# Side-chain preferences of a nanobody directed at a CGNR zinc finger protein

The surface covered by the binder consists of two helical stretches and neighbouring loop residues, where nonpolar side chains lie among charged ones. It belongs to a zinc finger CGNR domain-containing protein from the Terrabacteria group. All structures and effects on binding are computed, and none has been tested experimentally.

Target sequence: MPSPIPHDWTPAPCLDLVNSRWSDHLGSGRSYDRLPEPLFRRAFLKRWGYRVRDPDSAGGIARLAALRTVLRRVMDGYVSGRPLSAAQRRLLEVEANRARAVLRLRRRGGEEELALEHSGEEWDVVSSEIAASAARLIAERGAVKECANPNCSWMFVDESKAGTRRWCNVSVCGSLVNVRRHRSHAGNQSRLRRA

Starting nanobody: QVQLQESGGGLVQAGGSLRLSCAASGSISKGAFMGWYRQAPGKQREFVAISFEEYTSYAGSVKGRFTISRDNAKNTVYLQMNSLEPEDTAVYYCNVDRNTPEYWGQGTQVTVSA

Here is the predicted structure of the unmutated complex.
Amino acid sequence: MPSPIPHDWTPAPCLDLVNSRWSDHLGSGRSYDRLPEPLFRRAFLKRWGYRVRDPDSAGGIARLAALRTVLRRVMDGYVSGRPLSAAQRRLLEVEANRARAVLRLRRRGGEEELALEHSGEEWDVVSSEIAASAARLIAERGAVKECANPNCSWMFVDESKAGTRRWCNVSVCGSLVNVRRHRSHAGNQSRLRRA
Amino acid sequence: QVQLQESGGGLVQAGGSLRLSCAASGSISKGAFMGWYRQAPGKQREFVAISFEEYTSYAGSVKGRFTISRDNAKNTVYLQMNSLEPEDTAVYYCNVDRNTPEYWGQGTQVTVSA
């Protein structure tokens, strides 16, 4: 049985898609991929209001996996402070415009919100919404970070006031890195050798 | 430095097929974005297809008719063009993007007669 999703959703579907594949935070070299899991796909689609007739469509899953791969490359560059290359910019534009979009002015939580509403073939709409979320995050200079644990590949948006968040989860990756640092400073060689 | 050479263009009747090739002088690893663009006379260069690892994407006007592919062992990218129409007449350019600089081929002419 697939495990429950252990992390909160991010503010953007592009990051939730990228995070559907991540590395073992313990450094085993193992990677995890939840996109093949029906429960994850349904939760992801429901989270973002993406309506498709068959969430188990092999074509749809393959499209999400391919989009995830290219968006990971784009977001890795963004997190590292690199500007979009010409190819990356064009790709985001093409994908975000695959489905037709109109601007909508919507009221949410008592405030007016400008939104893009895509229409067309259902998997085109899903792909366009996800690509548009990446373009928007980059254009708005979102504070996207990768977890500071070198074994972890999780991406998040740092919404802290001082911009100081370093970990996907302080209780997991923060604690792990701090325990390793403490053992190294303490000089307790017998404990390291028993491992 | 990467140099790109397109081949496979020519004259074909509407409904026909062509396969373009783009050979690179350096390694085109799976870490590069590779694409095809075209420029008809008097028009601006326009996007046709792009590939990155398993990701591919196409301009709406060619979707379903054109297929981009690559052979990393031969350092070559391809564009299979089926069901060609006169509107596909253009010089086709290969493009490789390794996060600057962007590399362009010299172009190969495709002419589709009615």

Numbering is sequential along each chain rather than by antibody convention. Every substitution is made in the binder, and each trial modifies the best design so far, called the parent sequence.

## Trial 1

F33→V, E53→D, S57→E and N99→Y yield a binder predicted to grip the target far less firmly than the parent sequence. In the parent, F33 of CDR1 lies against target V70, R73, A87, Q88 and L91, while in CDR2 E53 meets target T69 and S57 hydrogen-bonds to target R98. Valine may be too small to bridge the two helices, but the variant cannot be placed reliably, leaving the cause unresolved.

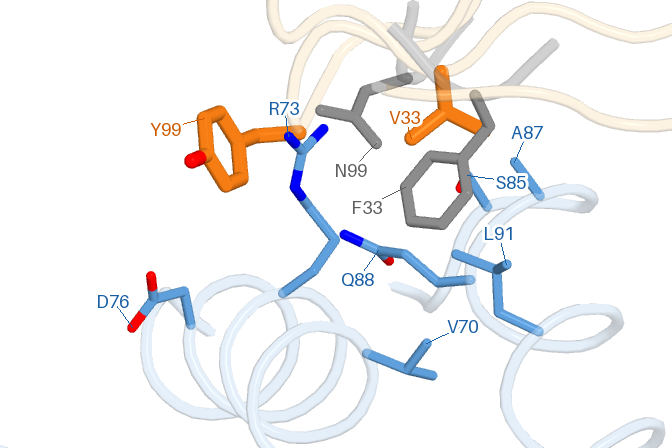
F33→V and N99→Y near target V70, R73, Q88 and L91, with old side chains gray, new ones orange and target residues blue. These views use one predicted model apiece and draw its polar contacts as dashes; only those that persist from model to model count as bonds in the text.

## Trial 2

With Y55→R and D97→R, predicted binding is greatly reduced. The parent's Y55, in CDR2, rests on target A66, L67, V70 and L91 and hydrogen-bonds to E95. Its D97, in CDR3, bonds to target S85 and the backbone of A86 and A87. Arginine plausibly suits neither the nonpolar patch nor these hydrogen-bond donors, although no dependable model of the complex emerges.

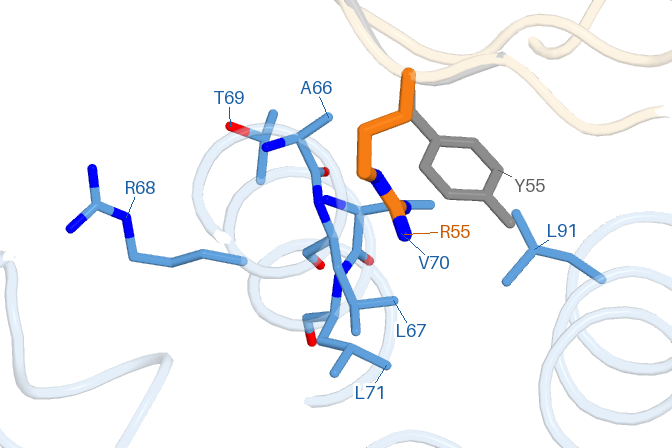
Y55→R near target A66, V70 and L91, with the variant superimposed on the earlier design's pose.

## Trial 3

Set against the parent sequence, the variant with E54→P, S57→P and Y58→V is far inferior in modelled binding. Proline cannot reproduce the hydrogen bonds from E54 to target T69 or from S57 to target R98, and two prolines may distort CDR2. The new arrangement is too uncertain to confirm this.

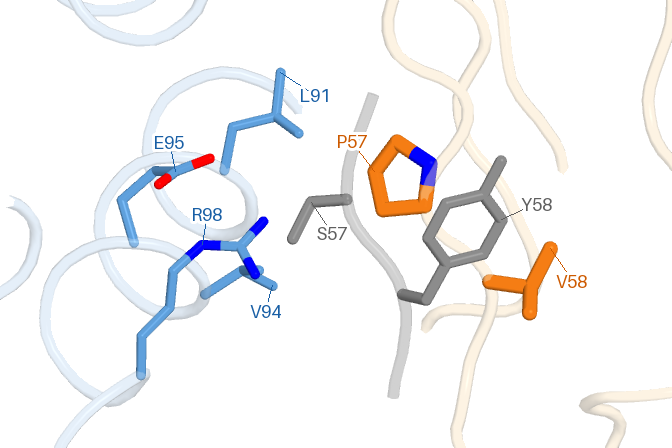
S57→P and Y58→V near target V94, E95 and R98.

## Trial 4

F33→I and F52→L leave the predicted hold on the target tighter. I33 keeps all of the phenylalanine's partners except target V70, and L52 in CDR2 exchanges target V70 for L91. Binder I50 gains contact with target R90 and L91, while E54 loses its bond to target T69. The smaller aliphatic pair may let the binder settle closer around target L91. Both substitutions enter the parent sequence.

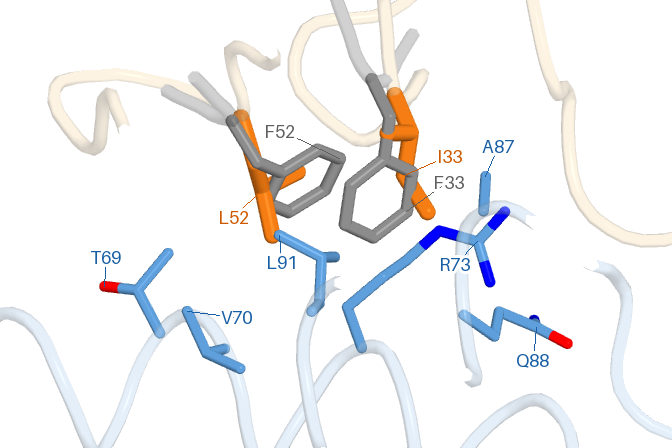
F33→I and F52→L among target T69, V70, R73 and L91.

## Trial 5

For G31→K, I33→W, S57→L and N99→D, the prediction is that binding deteriorates sharply. Tryptophan could crowd the space I33 fills against target A87 and L91, and lysine adds positive charge where the backbone of G31 bonds to target R73. Without a trustworthy docked structure, both explanations remain conjecture.

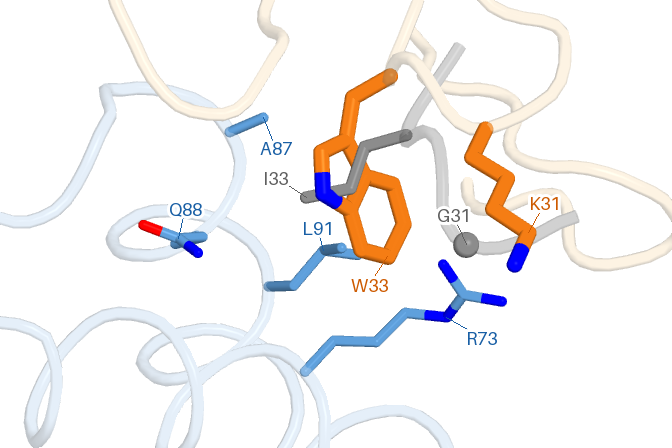
I33→W and G31→K near target R73, A87 and L91.

## Trial 6

G31→Y, I50→V and S57→I produce a binder expected to grip much less firmly. Valine shortens the CDR2 side chain that lies on target R90 and L91, while the other substitutions add bulk in place of small residues. Either could disturb the fit, but the variant's position on the target is undetermined.

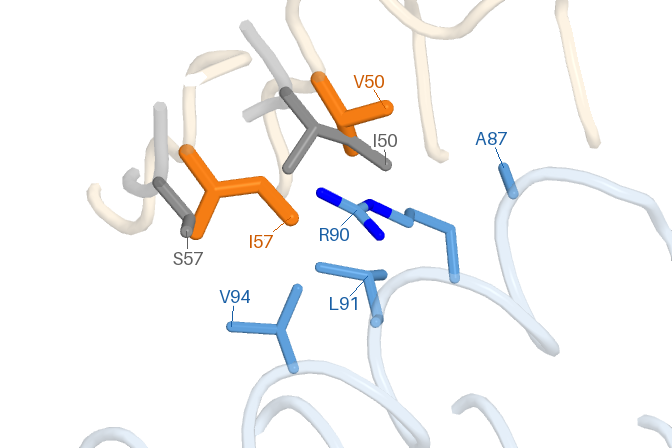
I50→V and S57→I near target R90, L91 and V94.

## Trial 7

After I50→T, S57→N and E102→P, computed binding is again much reduced. T50 only grazes target L91 and no longer rests on R90. N57 makes marginal contacts, and P102 in CDR3 loses the glutamate's faint touch on target A86. A new hydrogen bond from binder N99 to target Q88 does not compensate, suggesting that nonpolar bulk at position 50 matters.

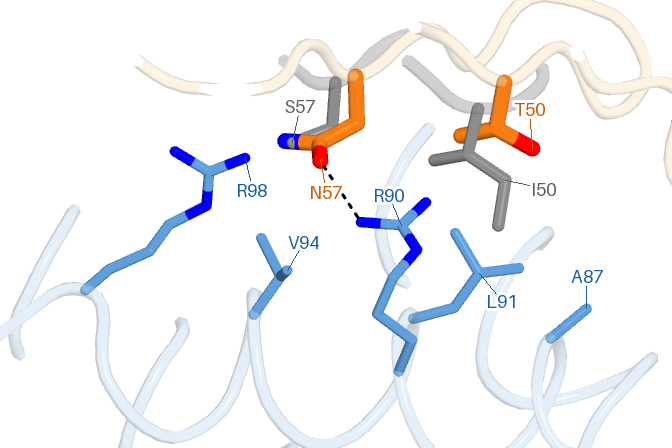
I50→T and S57→N near target R90, L91, V94 and R98.

## Trial 8

The variant carrying G31→H, Y55→R and D97→E proves far inferior to the parent sequence in predicted binding. R55 forms a salt bridge with target E95, but gives up the tyrosine's packing on A66 and L91 and approaches the like-charged target R98. H31 loses the backbone bond to target R73, while E97 gains one and still bonds to target S85. The salt bridge appears a poor exchange for aromatic packing.

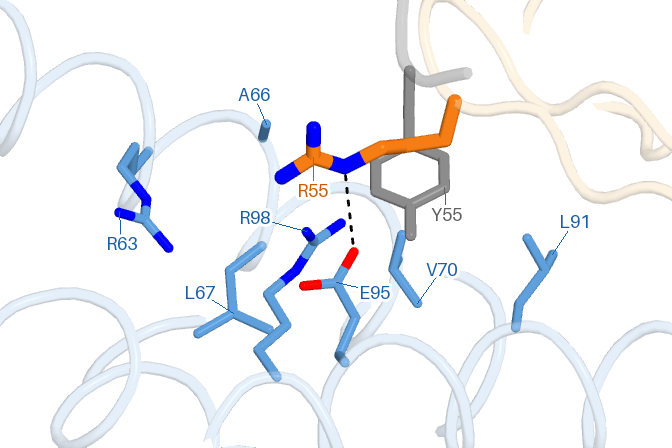
Y55→R among target A66, V70, L91, E95 and R98.

## Trial 9

I33→L, L52→F, Y55→G and T100→V make the modelled hold far looser. In the parent, I33, L52 and Y55 all converge on target L91. Reshaping two and deleting the side chain of the third probably dismantles this cluster, though the model gives no credible binding mode to inspect.

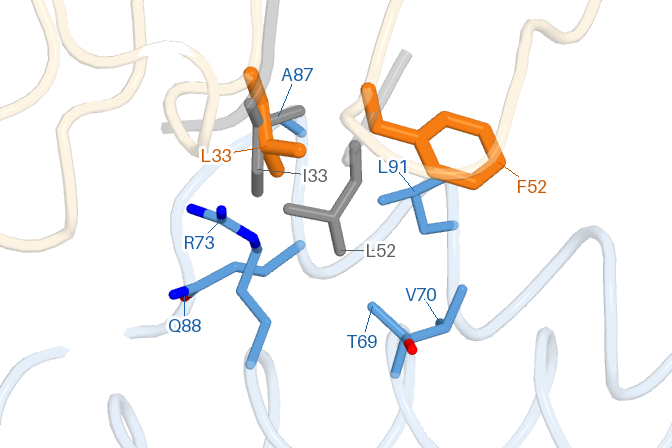
I33→L and L52→F near target T69, R73 and L91.

## Trial 10

With R98→I, N99→D and T100→N, all in CDR3, predicted binding improves. Residues 99 and 100 previously only brushed the target. D99 now forms a salt bridge with target R82, and N100 bonds to the backbone of target P83 and rests on S85. Binder residue 98 has no lasting contact before or after. Engaging this target loop plausibly explains the gain, and all three substitutions are carried forward.

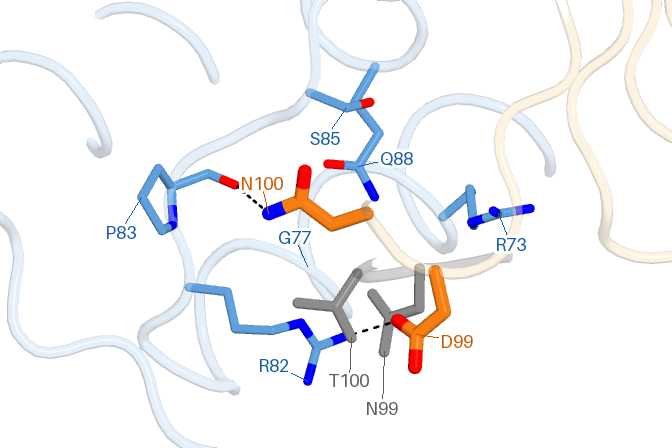
T100→N and N99→D beside target R82, P83 and S85.

## Trial 11

S57→R, D97→N and N100→F give a binder predicted to grip less firmly than the parent sequence. R57 touches target V94 and pairs with E95, but lies near the positive target R98. N97 keeps the bond to target S85 and adds bonds to R73, while F100 trades the bond to target P83 for packing on R82. Charge repulsion, or the loss of contact between binder L52 and target L91, may outweigh the additions.

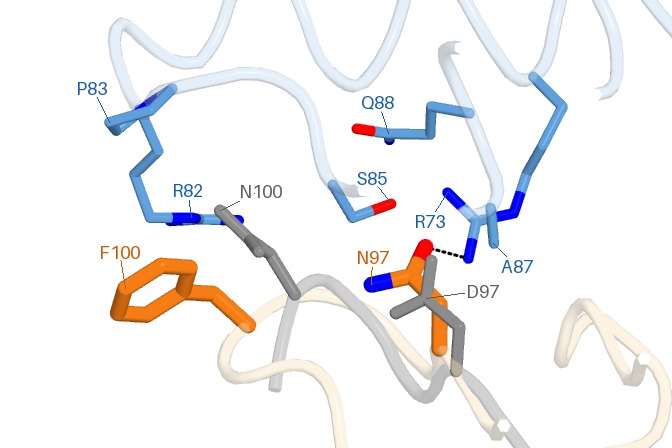
D97→N and N100→F near target R73, R82, P83 and S85.

## Trial 12

Following G31→D, S57→G, P101→E and E102→M, computed binding is improved. The contacts do not explain why. D31 loses the backbone bond to target R73, G57 hardly reaches target V94, and residue 101 remains without a stable partner. M102 rests on target A87, replacing the glutamate's backbone bond there and its packing on S85 and A86. All four substitutions join the parent sequence.

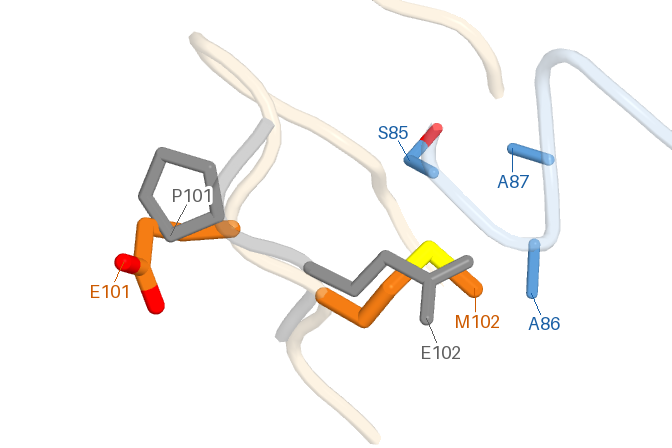
E102→M and P101→E near target S85, A86 and A87.

## Trial 13

Compared with the parent sequence, the G57→M and M102→K variant shows far inferior predicted binding. M57 reaches target R90 and V94, but binder F47 loses V94 and I50 loses R90 and L91, as though methionine displaces them. K102 loses contact with target A87. Binder D97 gains a salt bridge to target R73, while D31 nears the like-charged target D76.

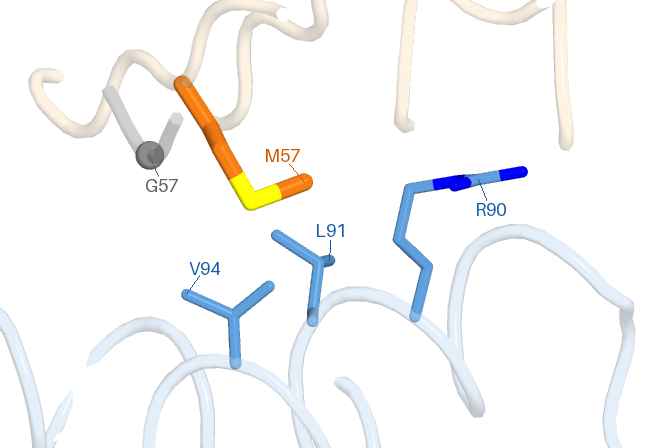
G57→M beside target R90, L91 and V94.

## Trial 14

D97→E and N100→F leave the predicted hold about as it was. E97 preserves the bond to target S85 and the packing on A87. F100 lies against target R82, S85 and Q88, perhaps offsetting the loss of the asparagine's bonds to P83 and Q88. The parent sequence is retained.

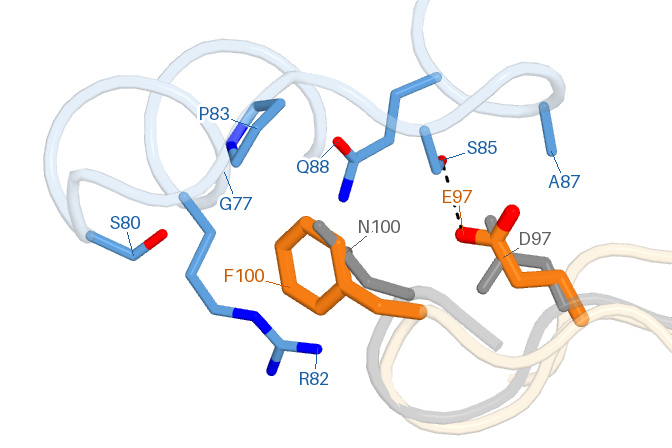
N100→F and D97→E near target R82, S85, A87 and Q88.

## Trial 15

Under E53→T, D97→N and N100→K, modelled binding deteriorates. Residue 53 still only skims target T69, and N97 keeps the aspartate's contacts without its charge. K100 retains the bond to target P83 but loses R82, S85 and Q88. Making CDR3 more positive near target R82 may be unfavourable.

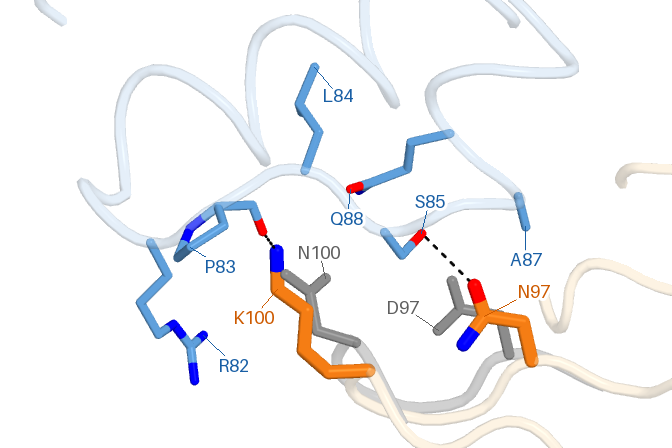
N100→K and D97→N near target R82, P83, S85 and Q88.

## What the target asks of a binder

The best design comes from trial 12 and also carries the substitutions of trials 4 and 10. Its interface is modelled with confidence, and its predicted binding is far better than that of the starting nanobody.

Final sequence: QVQLQESGGGLVQAGGSLRLSCAASGSISKDAIMGWYRQAPGKQREFVAISLEEYTGYAGSVKGRFTISRDNAKNTVYLQMNSLEPEDTAVYYCNVDIDNEMYWGQGTQVTVSA

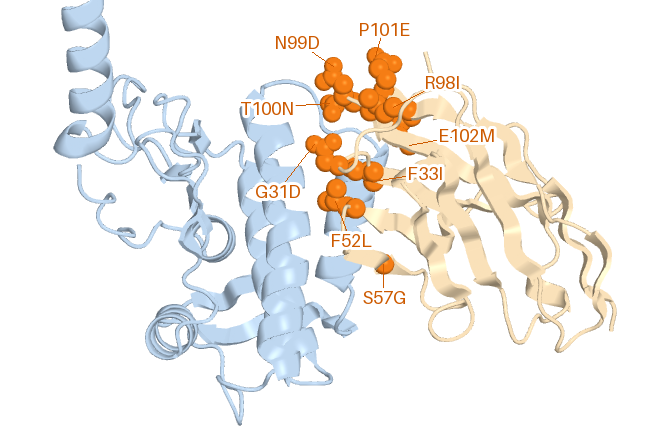
The whole final complex, with the target pale blue, the binder pale orange and side chains that differ from the start as orange spheres.

Since no substitution is tested alone, individual preferences are inferences. The predictions favor a nonpolar cluster around target L91, formed by aliphatic I33, I50 and L52 and by Y55, whose ring supplies packing and whose hydroxyl can bond to target E95. Framework F47 extends this surface over target R90 and V94.

In CDR3, they favor an acidic residue at position 97 to bond with target S85, aspartate at 99 opposite target R82, and methionine at 102 against target A87. Position 100 suits asparagine, although phenylalanine appears tolerated alongside E97.

The predictions disfavor shortening I50, replacing Y55, and introducing positive charge at 97, 100 or 102. Position 57 seems best kept small, since every variant with a residue larger than serine there fares worse. New polar contacts appear not to repay the loss of packing around target L91.